A binder at this site had to cover a bulky, oily patch of phenylalanine and isoleucine side chains on a helix, while accommodating an aspartate among them and polar groups around the rim. The target was a polymerase nucleotidyl transferase domain-containing protein from Cytophagales, possibly a single domain of it, and the binder was a nanobody.

Target sequence: MDGKQIKELLKANKEHLFVTYPLASLALFGSYAEGTEIEDSDVDILVEFKQPVGFEFIDLSIELENLLQKPVDLVTRQAIKPKLMPYITRQLYYV

Starting nanobody: QVQLVESGGGLVQAGGSLRLSCAASGSGFSVLVMGWYRQAPGKQRELVAAIDDDGIIKYGDFVKGRFTISRGNAKNTVYLQMNSLSVEDTAVYYCAALVVDVPGDLSVYWGQGTQVTVSS

This is the structural model for those sequences.
């Protein structure tokens, strides 16, 4: 499964994900967003929540791994160091 | 860096019991959620039980009162008591932890998994 197929799966499931989880935004970045992935690449997903989360973060990570059939690296915006943000922002694919 | 170590899996007869344990080790983090997820061959990984730092517990629907999650005094160890096991409970059981080191910076860590095999 390549980056195009991942984008299609995420779009097809957008309504379910945003209804089930308190998401403000969800975006693909990294190798799958840029088309530079290898078979063992993790799927990098940037997420923002409307409210603090606990169980929901783990549940979302698992649901995305089940949906994509690939390891998912689920990252909050605050996990991104400010100096890296311009590089990541340029490659974001918002769902 | 957080490491999760599971133990307590193995082979058990249907109707039997097992107790799983998982310890989170490392420094510079607070554990927000710990729990157990399982994956059987050909199935998706699913919630078994999880407990948050306020003591709120979630169980998977299939548990139906057979399993009990509890937390050790240090809050970085969780236990899963599994009673009335059936063949459908055969799976790899993974410990998971949601940790935070700065506000809003969440990370999920997974253990290596421990095999639970229930024979009829």
């Amino acid at each position: 499964m390549d980056g195009k197929q991942i984008k299609e799966l995420l779009k097809a499931n957008k309504e379910h994900l945003f209804v089930t989880y308190p998401l403000a935004s969800l975006a693909l970045f990294g190798s799958y967003a840029e088309g530079t992935e290898i078979e063992d690449s993790d799927v990098d997903i940037l997420v923002e929540f409307k409210q603090p989360v606990g169980f929901e973060f783990i549940d979302l990570s698992i649901e995305l791994e089940n949906l994509l059939q690939k390891p998912v690296d689920l990252v909050t915006r605050q996990a991104i160091k400010p100096k890296l943000m311009p590089y990541i922002t340029r490659q974001l694919y918002y769902v | 860096q957080v490491q999760l170590v599971e133990s307590g899996g193995g082979l058990v007869q249907a109707g039997g019991s097992l107790r799983l344990s998982c310890a989170a080790s490392g420094s510079g983090f607070s554990v927000l959620v710990m729990g157990w997820y399982r994956q059987a061959p050909g199935k998706q990984r699913e919630l078994v039980a999880a407990i948050d730092d306020d003591g709120i517990i979630k169980y998977g629907d299939f548990v139906k009162g057979r399993f009990t999650i509890s937390r050790g005094n240090a809050k970085n160890t969780v236990y899963l008591q599994m009673n009335s096991l059936s063949v459908e409970d055969t799976a790899v059981y993974y410990c998971a932890a949601l940790v935070v080191d700065v506000p809003g910076d969440l990370s999920v860590y997974w253990g290596q998994g421990t095999q639970v095999t229930v024979s009829s």

All structures and effects on binding were computed, and none was measured. Numbering runs sequentially along each chain, without an antibody scheme, and residues belong to the nanobody unless assigned to the target. Each design was made from the running best, initially the starting nanobody, and compared with it.

## Design 1: K58→P and P103→L

K58, in CDR2, lay against target F55 and formed a salt bridge with target D59, while P103, in CDR3, grazed target Q78. With proline at 58 and leucine at 103, predicted binding was much weaker. No reliable bound arrangement emerged. Proline removes the positive charge and restricts the backbone, making K58→P a plausible cause, though the mutations were not separated.

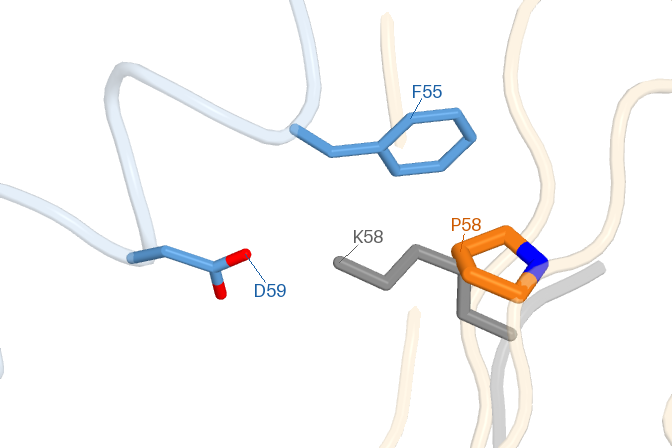
K58→P beside target F55 and D59, with the old side chain in gray, the new one in orange and target residues in blue. Only one of the repeated predictions is pictured each time, with dashes for its possible hydrogen bonds; only those that persist from model to model count as bonds in the text.

## Design 2: G104→R

The backbone of G104, in CDR3, made a hydrogen bond to target T76. Arginine left predicted binding essentially unchanged and was not kept. It only brushed target T76, which suggested that the hydrogen bond was dispensable.

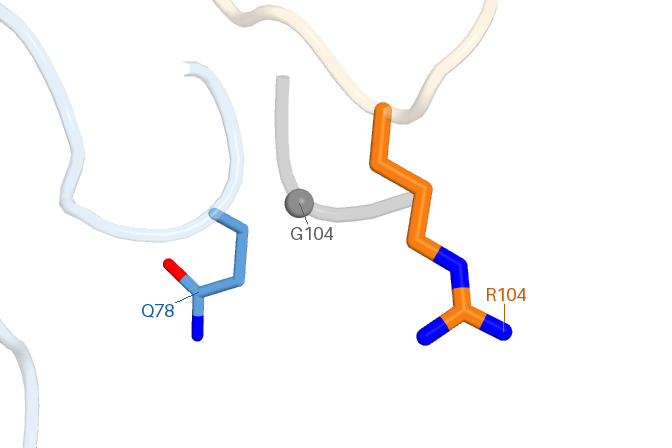
G104→R shown with target Q78.

## Design 3: I56→L and L98→F

I56, in CDR2, touched target F55, and L98, in CDR3, sat against target G54, F57 and I58. The double mutant ranked far lower and could not be placed on the target with confidence. A rigid ring at 98 may have crowded the helix, but this design alone could not exclude I56→L.

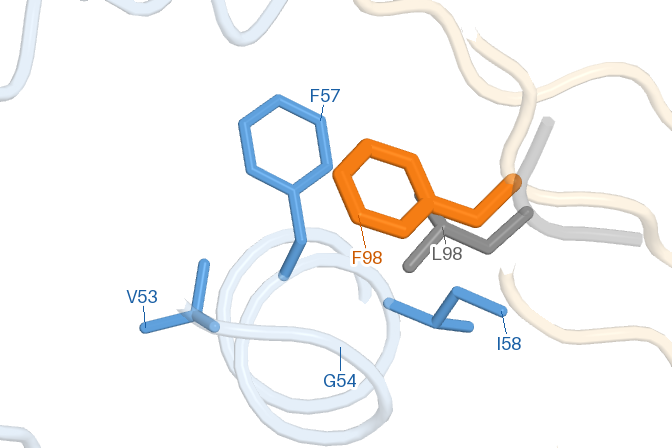
L98→F with target V53, G54, F57 and I58.

## Design 4: L32→F

L32, in CDR1, made glancing contact with target V53. Predicted affinity decreased with phenylalanine. The ring found no consistent partner, and the hydrogen bond from G104 to target T76 disappeared. Since design 2 had tolerated losing that bond, the contacts did not readily explain the decrease.

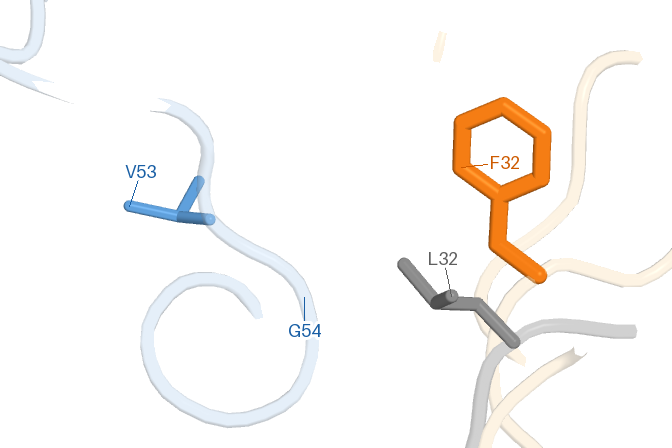
L32→F with target V53 and G54.

## Design 5: V33→L

V33, also in CDR1, nestled against target G54, F55 and I58. Lengthening it to leucine reduced predicted binding. L33 retained contact only with target F55, so the shape of the side chain probably mattered as well as its hydrophobicity.

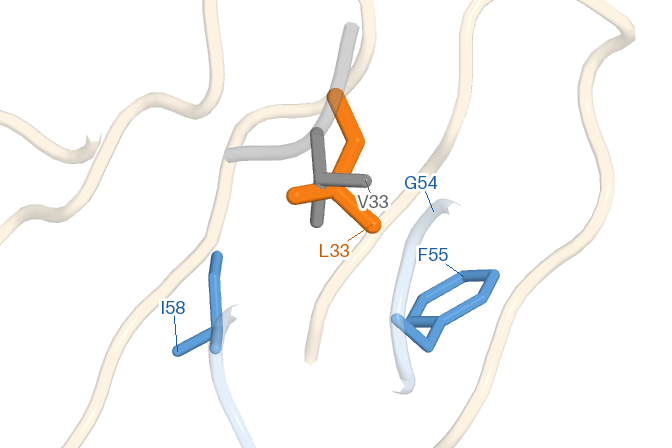
V33→L with target G54, F55 and I58.

## Design 6: V33→L and K58→V

The same mutation at V33, which faced target G54, F55 and I58, was paired with valine in place of K58, the partner of target F55 and D59. Predicted affinity fell sharply, leaving no dependable model of the complex. The drop exceeded that of V33→L alone, pointing to a further cost at 58. Like proline, valine cannot form a salt bridge.

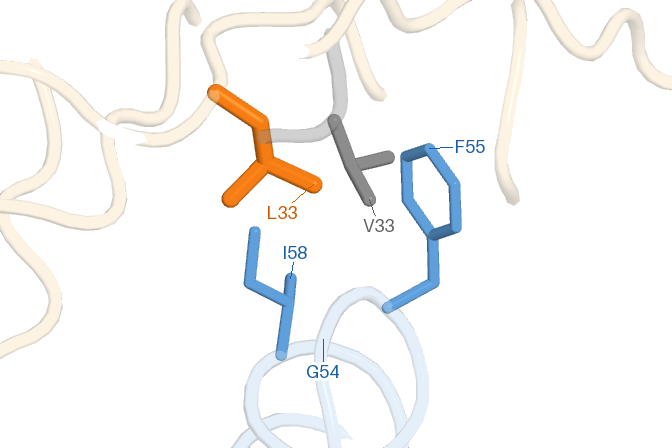
V33→L, one of the paired mutations, with target G54, F55 and I58.

## Design 7: D52→T and P103→A

D52, in CDR2, rested on target F55, and P103 lightly touched target Q78. This design ranked about level with the running best, which stayed in place. T52 still met target F55, A103 had no stable contact, and both G104 and L106 lost their interactions with target T76. That edge of the interface seemed forgiving.

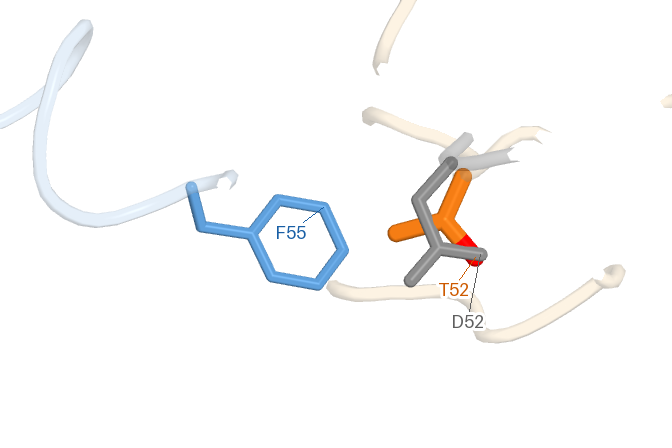
D52→T next to target F55.

## Design 8: V33→L and L106→E

V33 contacted target G54, F55 and I58, while L106, in CDR3, covered target F57 and T76. Predicted binding was greatly reduced when both were replaced, and the nanobody's position became uncertain. Glutamate probably added to the cost of V33→L, because a carboxylate held against an aromatic ring gives up water for little in return.

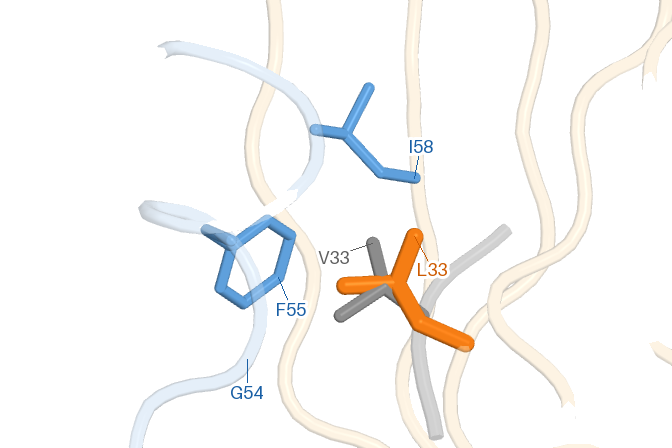
The V33→L site, showing target G54, F55 and I58.

## Design 9: I56→L and G104→D

I56 leaned on target F55, and G104 was hydrogen-bonded to target T76. Predicted binding was about the same, and neither mutation was carried forward. L56 still touched target F55, D104 now lay against target Q78, and L106 lost contact with target T76. The apparent tolerance of I56→L made L98→F the likelier cause of the drop in design 3.

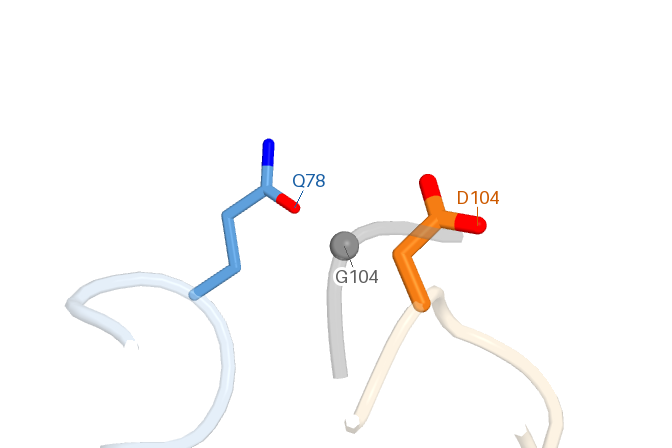
G104→D next to target Q78.

## Design 10: L98→K and G104→D

Lysine replaced L98, which covered target G54, F57 and I58, and aspartate again replaced G104, the partner of target T76. The design ranked much lower, with no trustworthy complex to inspect. Because G104→D had been tolerated in design 9, the likely cause was a charge placed on the hydrophobic patch at 98.

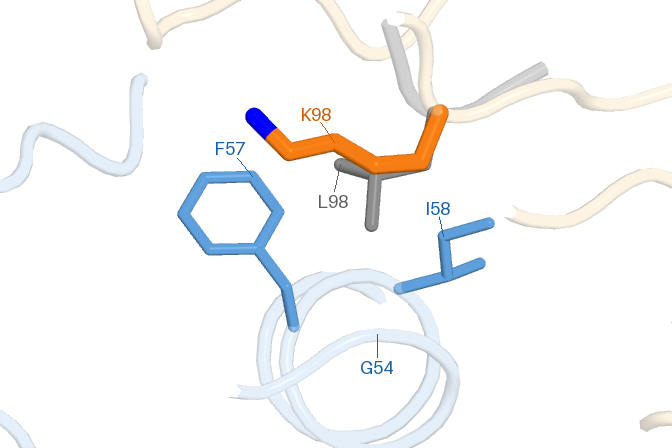
L98→K with target G54, F57 and I58.

## Design 11: D52→R and V102→T

D52 touched target F55, whereas V102, in CDR3, had no lasting contact with the target. Predicted affinity increased, and this design became the running best with both mutations. R52 lay against target F55, and T102 remained unengaged. Arginine's long chain and flat guanidinium group may suit an aromatic ring better than a carboxylate does, although this pair alone could not assign the gain.

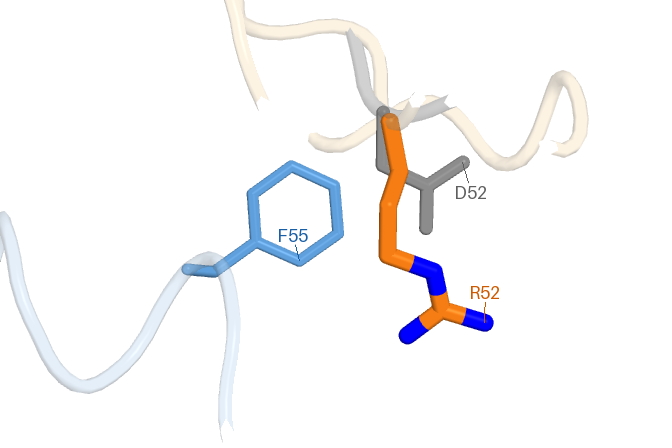
D52→R beside target F55.

## Design 12: R52→D

R52, resting on target F55, was returned to aspartate while T102 remained. Predicted binding was weaker, so arginine stayed. D52 still reached the same ring, but this reversal isolated a benefit of arginine. As threonine had brought no evident gain in design 7, a cation–π interaction was a more plausible reason than simply removing the negative charge.

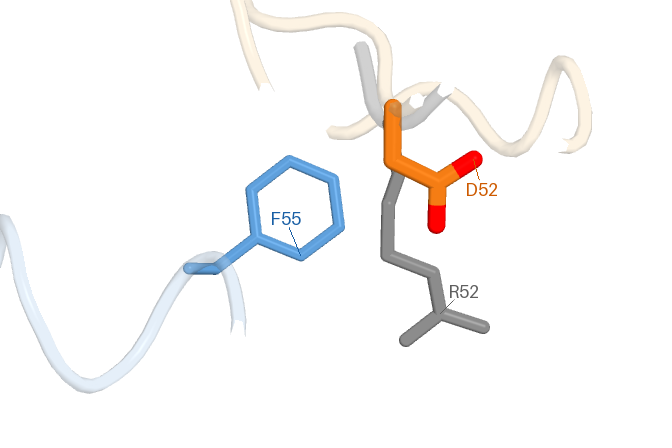
R52→D beside target F55.

## Design 13: V108→L

V108, in CDR3, sat against target F57 and I58. The leucine variant ranked higher and became the running best. L108 touched the same residues, and its extra carbon may have filled the space over them more completely. The gain came even though framework residue Y37 lost its hydrogen bond to target D59.

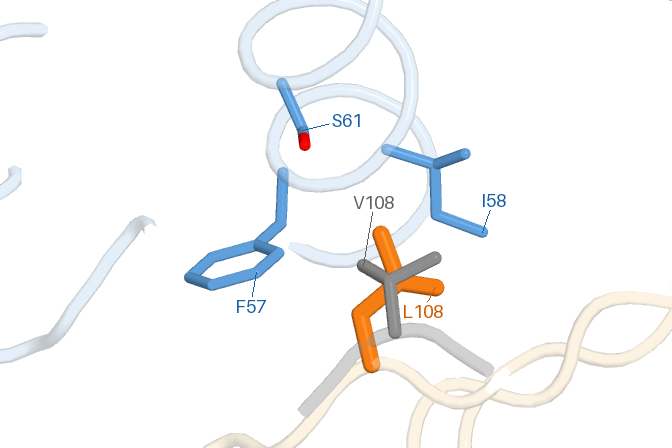
V108→L with target F57, I58 and S61.

## Design 14: T102→V

T102 had no persistent partner on the target. Restoring valine made no appreciable difference to predicted binding, so the running best kept threonine. V102 was similarly unengaged, consistent with V102→T having been a passenger in design 11.

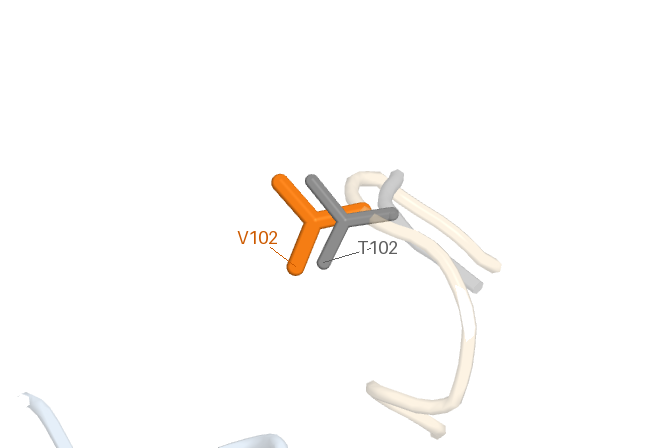
T102→V, with no target residue near enough to be drawn.

## Design 15: L106→I and L108→V

L106 contacted target F57 and T76, and L108 contacted target F57 and I58. With β-branched residues at both positions, predicted affinity decreased. Each kept its partners, suggesting a difference in fit. Undoing V108→L could have accounted for the loss, so the effect of L106→I remained unresolved.

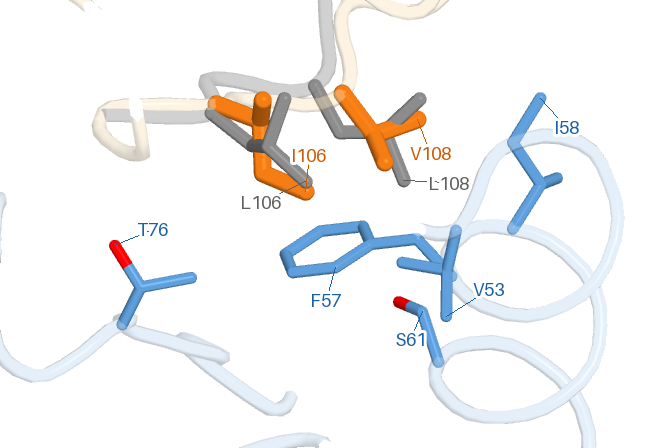
L106→I and L108→V with target V53, F57, I58, S61 and T76.

## Design 16: V33→L and G104→S

V33 fitted against target G54, F55 and I58, and the G104 backbone bonded to target T76. Together the mutations reduced predicted binding. L33 reached target F55 and I58 but not G54, S104 touched target Q78, and L98 lost contact with target I58. Given design 5 and the earlier tolerance at 104, leucine at 33 probably disturbed the neighboring packing.

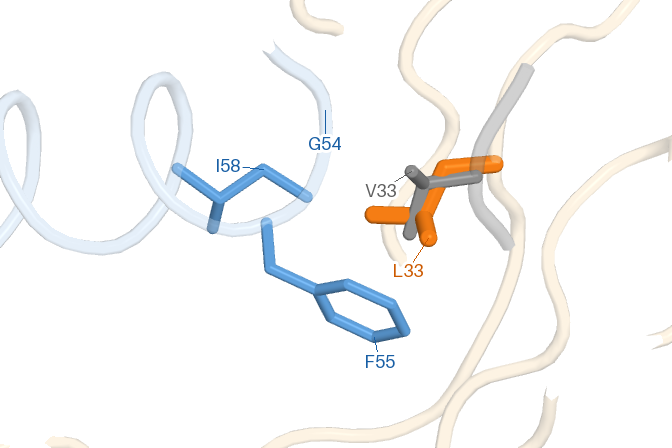
V33→L alongside target G54, F55 and I58.

## Design 17: T102→V and D105→A

T102 made no regular target contact, while D105, further along CDR3, touched target A79. Predicted binding improved, and both mutations entered the running best. A105 lay against target Q78 and A79, V102 skimmed target Q78, and L106 gained a backbone hydrogen bond to target T76. Since T102→V alone had been neutral, D105→A probably supplied the gain, perhaps because a small, uncharged side chain let the loop settle closer.

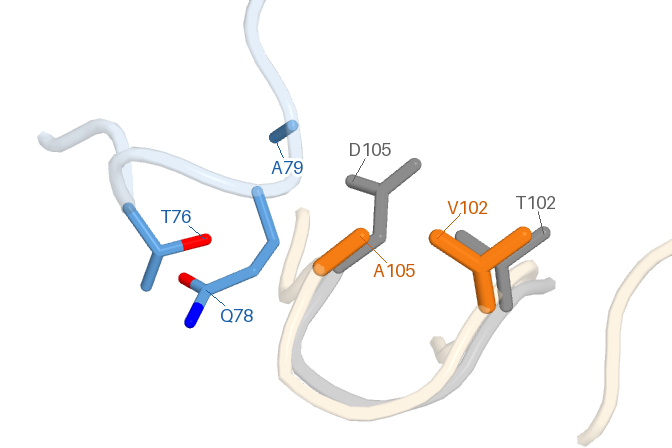
D105→A and T102→V with target T76, Q78 and A79.

## Design 18: V33→A

V33, still against target G54, F55 and I58, was shortened to alanine. The design ranked lower and was set aside. A33 touched only target F55, and framework residue Q44 lost a hydrogen bond to target N66. With both a larger and a smaller side chain disfavored, valine appeared to match the available space.

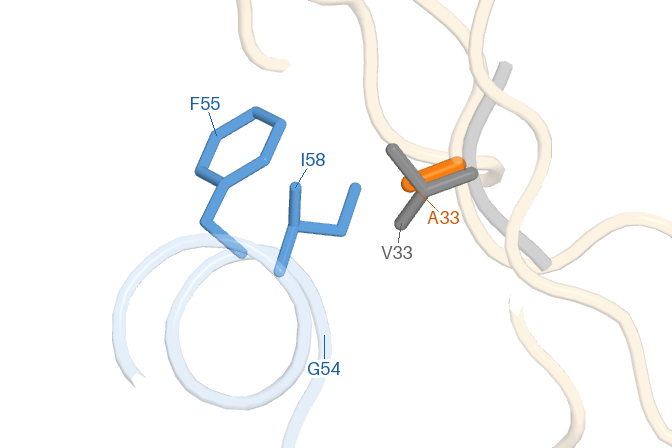
V33→A with target G54, F55 and I58.

## What the predictions favored

Design 17 was the best overall and ranked far higher than the starting nanobody. It carried D52→R, D105→A and V108→L, with position 102 back at valine, and its interface was predicted with confidence.

Final nanobody: QVQLVESGGGLVQAGGSLRLSCAASGSGFSVLVMGWYRQAPGKQRELVAAIRDDGIIKYGDFVKGRFTISRGNAKNTVYLQMNSLSVEDTAVYYCAALVVDVPGALSLYWGQGTQVTVSS

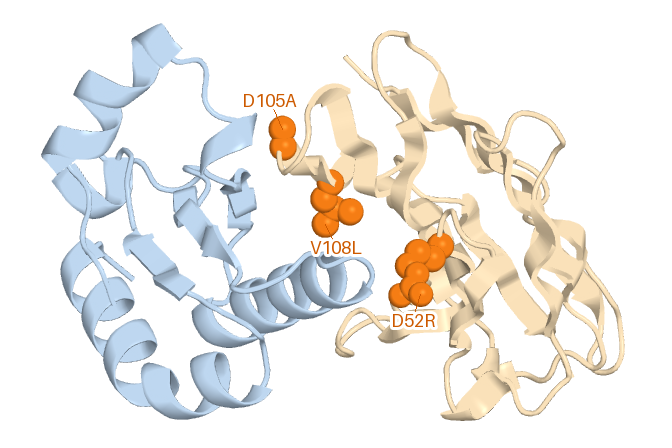
The whole final complex, with the target in pale blue, the nanobody in pale orange and side chains that differ from the start as orange spheres.

The predictions favored closely fitted hydrophobic cover for target F55, F57 and I58, with valine at 33 and leucines at 98, 106 and 108. A50 against target F55, Y37 and W110 against target I58 and I62, and Q44 at target N66 completed the surface but were never varied. Positive side chains were preferred beside target F55: arginine at 52, and lysine at 58, where it also paired with target D59. Near target Q78 and A79, alanine at 105 was favored over aspartate, while positions 102 and 104 appeared permissive.

The clearest change to avoid was resizing V33. Designs with paired mutations also argued, less directly, against a ring or a charge at 98, a carboxylate at 106, and removal of the lysine at 58.